The target is a DUF5666 domain-containing protein from an Actinomycetes bacterium. Its binding site spans a face of β-strands and the helical stretch beside it, mixing polar and charged side chains with nonpolar ones.

Target sequence: MRGHEMGMGIHGEHVTAAPGGGYQTIATQRGEVTDVNDSSIAVKSEDGFTRTYSVDDNTLVNAGNQGIADVKKGDQVHVKAIVKDGKAAAVQVNDGTQVGRIHDRWMPPPPAPGTGTGTPPN

The starting design is a helical minibinder of 64 residues: SEDEMAEAALYALAKLAKEKGYPLPAEKVIEYLKTNSVDAKFFIIEQLAKYYGVSIEDVYREVN

Structure prediction before any mutation:
């Protein structure tokens, strides 16, 4: 483990072994969504770095219940992607602004109406 | 290791959130995040801290 700050970096690329042999380039980035639709997401990091990633049915999207449809312009996200021939294909998108909406995956179903506790304020 | 550091940070967050009256089931969050890279784990922990109104600096200070 070399020279890493507590927490995480902002963005980067590294080469790793690919499943089934050979090598692949992995890109990671945290930042603000500048544009998003059903097939792509564009992200700008705090240092100004921008990148657009393709999104498809194989992309794991952690945002609300509707996948990429719940990711909004302005949200803070983390993206992991595979880069091939200069094209970045997202393998995972974590929407941190929507973290409260994924809260239900971590909690039991709420009790019957009238007990309304357990959801933190914003 | 960095994975152990991420788990410690999540437990620290859960403690601080509980002190504010907000449950955070750390073990379920760990399981949910287990396939994520370490940088994704720290990203989510920081976003959860913001969601619960807990300073990330306080979370890291709670981690010895």
């Amino acid at each position: 483990m070399r020279g890493h700050e507590m927490g995480m970096g902002i963005h980067g690329e590294h080469v790793t072994a690919a499943p089934g042999g050979g090598y692949q380039t992995i890109a990671t980035q945290r930042g603000e969504v500048t544009d998003v639709n059903d097939s792509s997401i564009a992200v700008k990091s705090e240092d100004g770095f921008t990148r657009t990633y393709s999104v498809d049915d194989n992309t794991l999207v952690n945002a609300g219940n509707q996948g990429i449809a719940d990711v909004k312009k302005g949200d803070q996200v983390h993206v992991k992607a595979i880069v091939k021939d200069g094209k970045a294909a997202a393998v995972q998108v974590n929407d941190g602004t929507q973290v409260g909406r994924i809260h239900d995956r971590w909690m039991p179903p709420p009790p019957a109406p009238g007990t309304g506790t357990g959801t933190p304020p914003n | 290791s960095e994975d152990e550091m991420a788990e410690a940070a999540l437990y620290a967050l859960a403690k601080l959130a509980k002190e504010k009256g907000y449950p955070l089931p750390a073990e379920k969050v760990i399981e949910y995040l287990k396939t994520n890279s370490v940088d994704a784990k720290f990203f989510i922990i920081e976003q959860l801290a913001k969601y619960y109104g807990v300073s990330i600096e306080d979370v890291y200070r709670e981690v010895n």

Every structure and binding outcome here is computed rather than measured. Each step mutates the incumbent, the best design so far, and is compared with it.

## Step 1: Three aromatics

Scoring Y22→F/F43→L/Y60→F suggests far poorer predicted binding, and the starting design stays. The variant has no reliable bound position. Originally, F43 on helix 3 nestles among the target's R30, Q76, V77, H78, N94 and G96. Leucine may fill that space poorly, though the hydroxyls lost from loop residue 22 and helix 4 residue 60 could also matter.

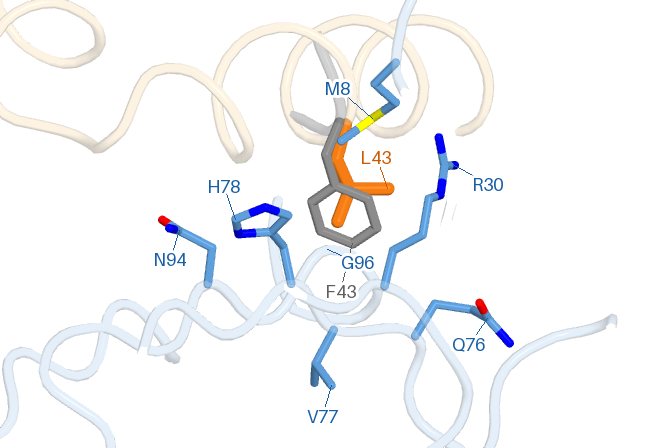
F43→L, overlaid on the earlier pose, with the old side chain gray, the new one orange and target residues including R30 and H78 blue. Dashes in these pictures mark polar contacts in a single prediction; the description keeps to bonds found in a majority of the models.

## Step 2: Neighbours on helix 3

With Q47→E/L48→F, the binder is expected to bind less avidly, so both are dropped. E47 forms a salt bridge with target R30, while F48 keeps target V99 and trades W106 for I102. Losses elsewhere may outweigh the bridge: binder Y32 no longer hydrogen-bonds to target N62, and binder Y22 leaves target P120 and P121.

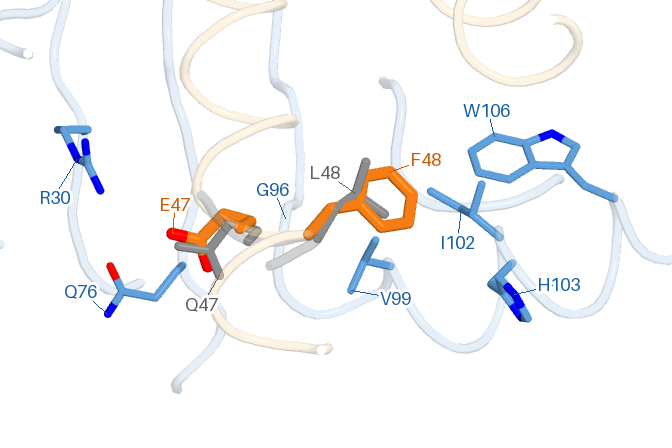
Q47→E/L48→F beside target R30, V99, I102 and W106.

## Step 3: Along helix 3

For D39→Q/A40→F/Q47→E, the predicted consequence is a large loss in binding, and the incumbent stands. No trustworthy complex emerges. Binder D39 and A40 ordinarily lie against target H78, where a phenyl ring may not fit in place of alanine's methyl group.

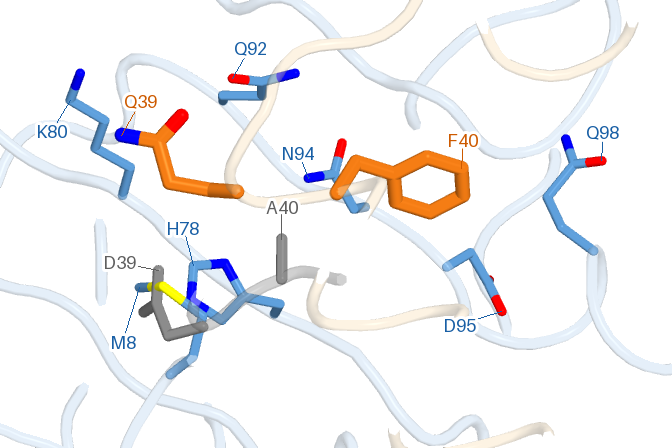
A40→F/D39→Q near target H78, K80, Q92 and N94.

## Step 4: Methionines and an arginine

According to the prediction, the A8→R/N36→M/F42→M variant binds better, and it becomes the incumbent. Loop residue 36 exchanges hydrogen bonds to target Q92 and N94 for packing against N94. On helix 3, M42 meets target M6 and M8 instead of G7, while R8 on helix 1 makes no lasting contact. Flexible nonpolar side chains may suit these surfaces, but no mutation earns the credit alone.

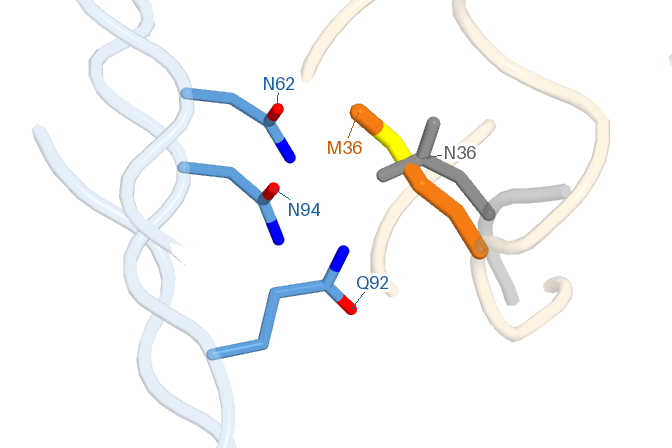
N36→M with target N62, Q92 and N94.

## Step 5: Branched side chains

Scoring Y32→T/M36→V/F43→I points to far weaker predicted binding, and the set is discarded. The variant cannot be placed with confidence. In the incumbent, Y32 on helix 2 reaches target N62, I102 and W106, while binder M36 and F43 cover the strands. Shorter, β-branched replacements probably cannot span those surfaces.

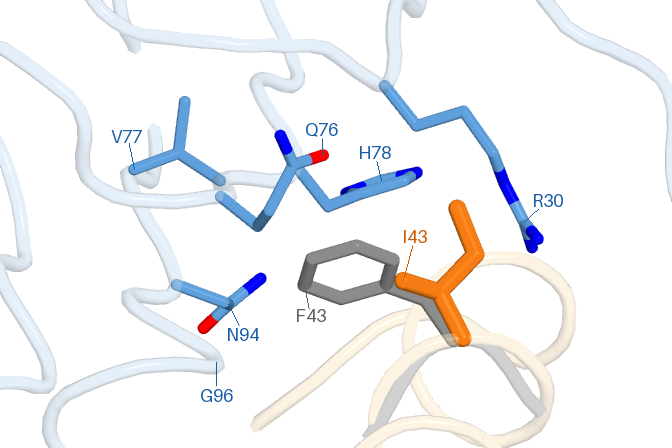
F43→I, overlaid on the earlier pose, among target R30, Q76, V77 and H78.

## Step 6: One face of helix 3

With A40→Q/Q47→K/Y51→M, the binder is predicted to bind far less avidly, so nothing changes. No dependable pose remains to inspect. The original residues touch target H78, G96, and G100 with P120, respectively. Glutamine may crowd H78, and lysine may be repelled by target R30.

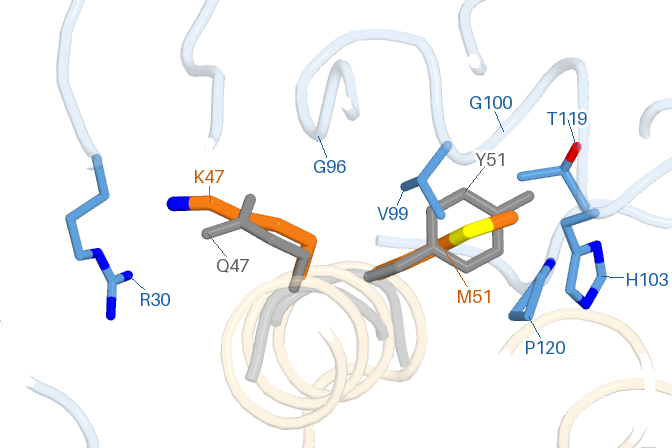
Y51→M/Q47→K near target R30, G96, G100 and P120.

## Step 7: Moving charges

The computed consequence of K28→L/L48→E is a large loss in binding, and the pair is rejected. On helix 2, L28 still touches target W106. E48 stays against target V99 and adds a hydrogen bond to H103, but burying a carboxylate beside valine plausibly costs more than that bond returns. Binder Y32 also loses target N62.

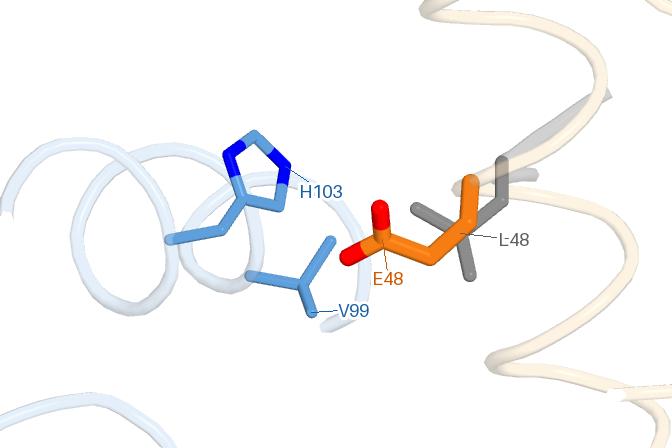
L48→E beside target V99 and H103.

## Step 8: An acid and a ring

According to the prediction, S37→D/L48→F binds better than the incumbent and replaces it. Loop residue S37 only grazes target H78, whereas D37 forms a salt bridge with target K80. F48 extends from target V99 to W106. Binder I44 also gains target N94 and V99, and the backbone of binder T35 hydrogen-bonds to target Q92. F48 appeared in the weaker step 2 variant too, so its companions seem to matter.

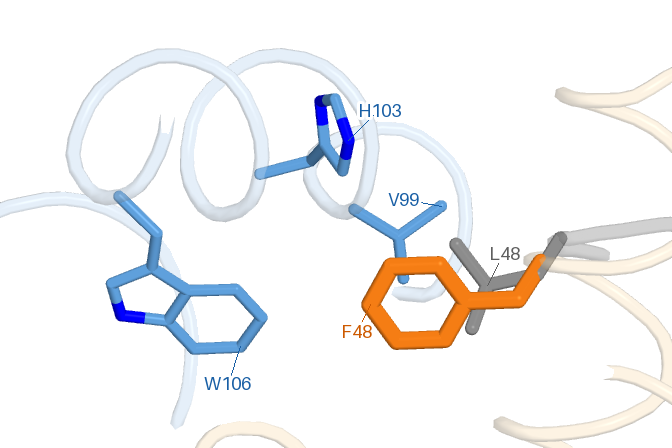
L48→F with target V99, H103 and W106.

## Step 9: Serines and a lysine

Scoring D37→S/A40→S/M42→K suggests much poorer modelled binding, so the incumbent holds. Both serines hydrogen-bond to target Q92, and S40 to N94 as well, while K42 keeps contact with target M8. The new bonds apparently cannot replace the lost salt bridge to target K80 and the hold of binder D39 and A40 on target H78.

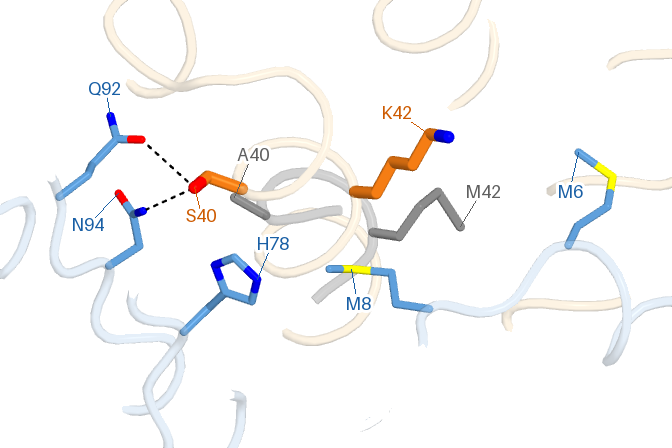
A40→S/M42→K near target M8, H78, Q92 and N94.

## Step 10: Positions 40 and 48

With A40→S/F48→L, expected binding is far weaker, and neither is kept. S40 hydrogen-bonds to target H78 and N94, and L48 still reaches target V99 and W106. However, the contacts that binder T35 and I44 gained in step 8 vanish, suggesting that the added hydroxyl or the smaller leucine changes how the binder sits.

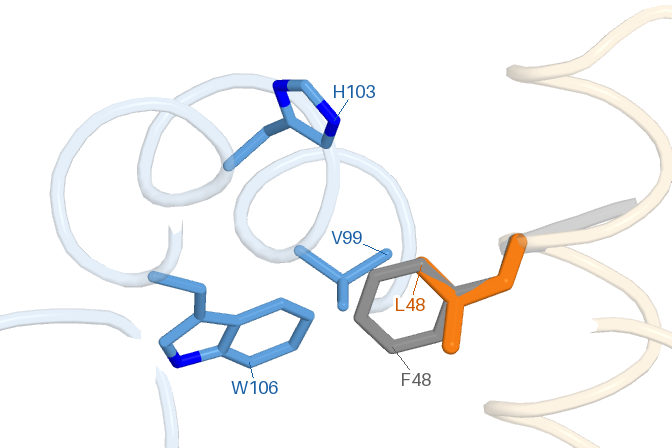
F48→L beside target V99, H103 and W106.

## Step 11: Two tyrosines and an amide

For Y32→W/Q47→N/Y51→M, the predicted effect on binding is a loss, and the incumbent remains. W32 and N47 keep their predecessors' partners. M51 touches target V99 and G100 but gives up H103, P120 and a hydrogen bond to D104. The missing ring and hydroxyl at 51 are a plausible cause, though not an isolated one.

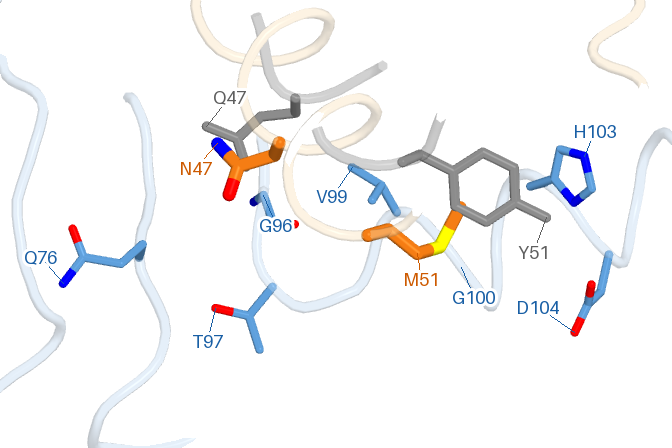
Y51→M/Q47→N among target G96, V99, G100, H103 and D104.

## Step 12: Helices 1 and 4

According to the prediction, the E7→Y/Y60→K variant binds better, and it is carried forward. Binder position 7 has no stable target contact before or after, and K60 rests against target M6 as the tyrosine did. The contacts do not explain this gain.

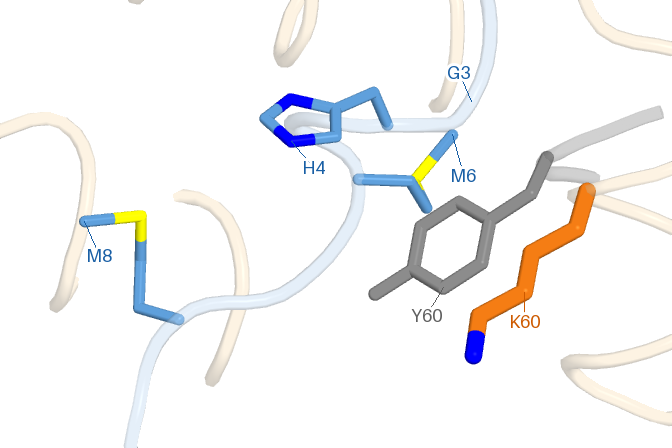
Y60→K near target G3, H4, M6 and M8.

## Step 13: Similar shapes

Scoring K18→R/Q47→E suggests roughly unchanged predicted binding, so the incumbent stays. Position 18 on helix 1 remains off the interface. E47 lies against target G96 and V99 just as glutamine does, so a charge seems tolerable here.

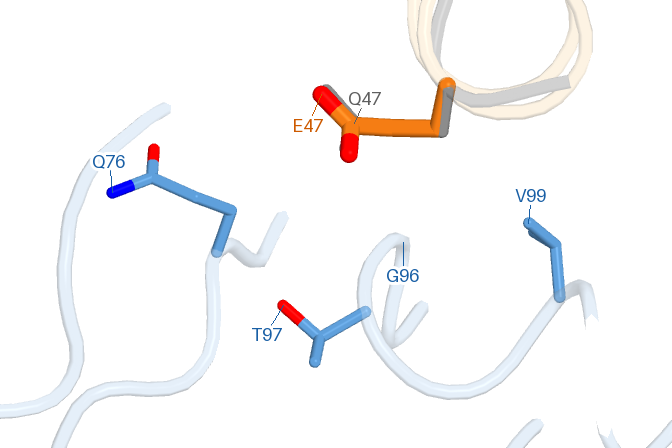
Q47→E with target Q76, G96, T97 and V99.

## Step 14: The chain ends and position 47

With D3→M/Q47→E/V63→A, the binder is expected to bind much as before, and the mutations are not adopted. M3 makes no steady contact, and E47 keeps the same neighbours. Binder positions 60 and 63 both lose target M6, hinting that this helix 4 contact is dispensable.

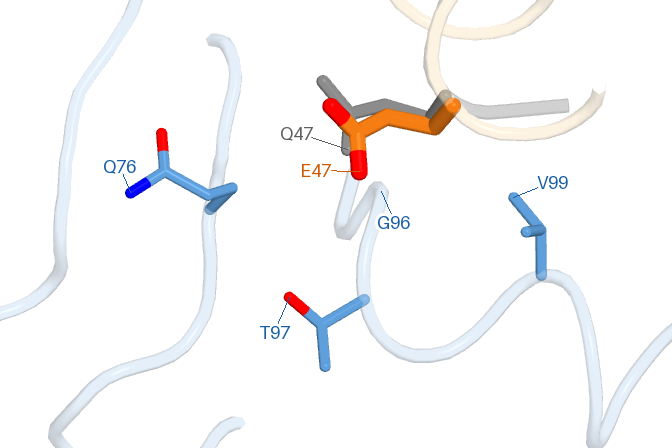
Q47→E beside target G96 and V99.

## Step 15: Leucines and a glutamate

The computed consequence of A9→L/Y52→L/I56→E is a gain in binding, giving a new incumbent. On helix 3, L52 still leans on target H103 but loses tyrosine's hydrogen bond to it and the P120 contact. The backbone of binder P23 now bonds to H103, and that proline also meets target M107. Perhaps the smaller leucine lets this loop approach. Yet L9 on helix 1, which leaves target M6, or the noncontacting E56 on helix 4 could also contribute.

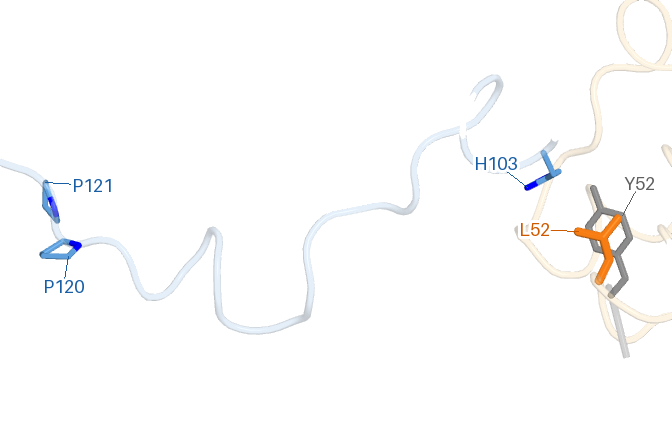
Y52→L near target H103, P120 and P121.

## Step 16: Smaller side chains

According to the prediction, Y32→L/Q47→N/F48→L binds worse than the incumbent, which is retained. L32 touches target N62 instead of I102 and W106, N47 loses target V99, and L48 loses target W106. Together they cover less of the target helix's nonpolar face, which probably explains the decline.

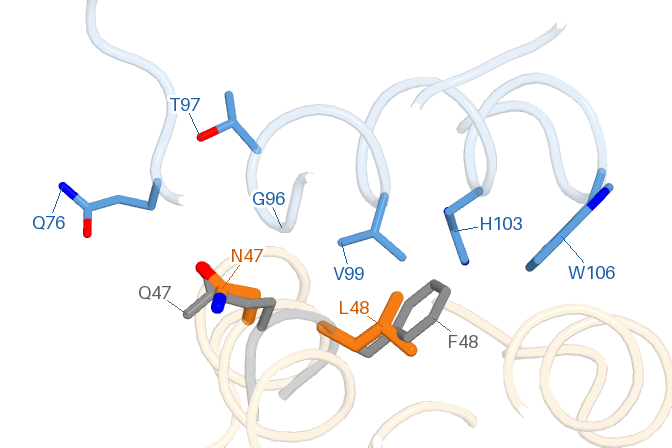
Q47→N/F48→L with target G96, V99, H103 and W106.

## Step 17: Phenylalanines in the loops

Scoring P25→F/T35→F indicates far poorer predicted binding, and both are discarded. F25 keeps target M107 but loses W106. F35 merely brushes target Q92, without the earlier backbone hydrogen bond or the contact with target L60. These loops may need compact residues to hold their shape against the target.

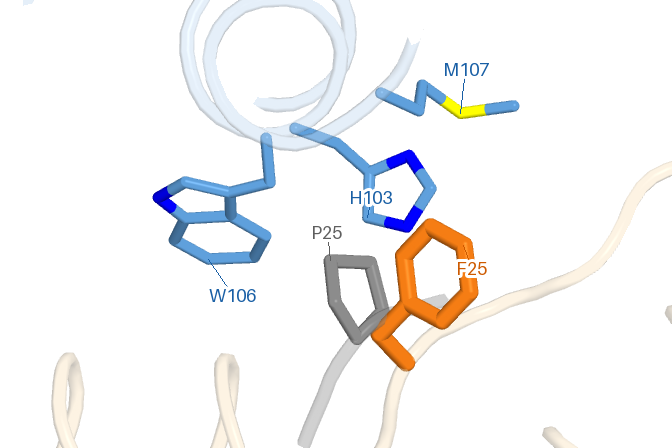
P25→F beside target H103, W106 and M107.

## Step 18: Positions 2 and 40

With E2→Y/A40→H, the binder is predicted to bind far less avidly, and the incumbent stands. Y2 on helix 1 stays off the interface. H40 hydrogen-bonds to target H78 and N94 and presses against Q92. Meanwhile, binder T35 loses target L60 and Q92, and binder D39 loses its bond to H78. Histidine seems to win its contacts at its neighbours' expense.

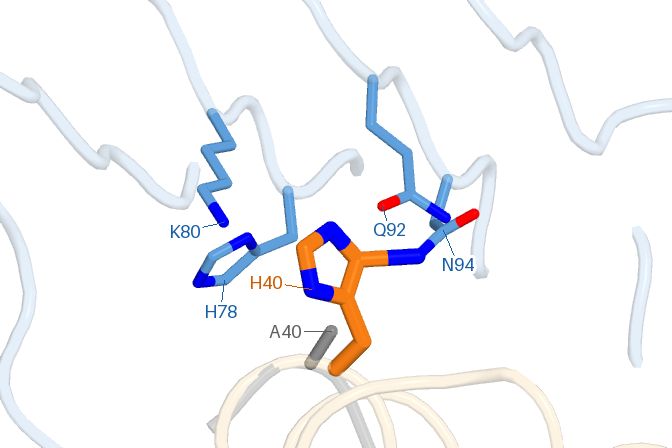
A40→H among target H78, K80, Q92 and N94.

## What this target wants

The best design comes from step 15 and is predicted to bind far better than the start, with a confidently modelled interface. It carries E7→Y/A8→R/A9→L/N36→M/S37→D/F42→M/L48→F/Y52→L/I56→E/Y60→K.

Final sequence: SEDEMAYRLLYALAKLAKEKGYPLPAEKVIEYLKTMDVDAKMFIIEQFAKYLGVSEEDVKREVN

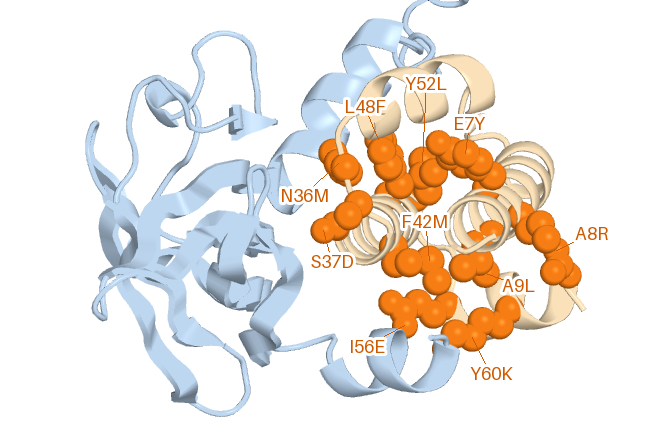
The final complex, with the target pale blue, the binder pale orange and side chains that differ from the start as orange spheres.

Against the target helix bearing V99, I102, H103 and W106, the predictions favor broad nonpolar cover from binder P25, Y32, I44, F48, Y51 and L52. Hydrogen bonds edge this patch, from binder Y51 to target D104 and from the binder's P23 backbone to target H103. Binder position 47 appears to accept glutamine or glutamate.

Across the strands, they favor a phenylalanine at binder position 43, a small alanine at 40 against target H78, and a loop of T35, M36 and D37. Binder acids D37 and E46 pair with target K80 and R30.

Because mutations came in groups, the warnings are inferences. The predictions disfavor replacing binder A40, shrinking the aromatics at 32, 43, 48 or 51, placing an acid at 48, and putting bulky rings at 25 and 35. They favor preserving close packing over adding hydrogen bonds that disturb it.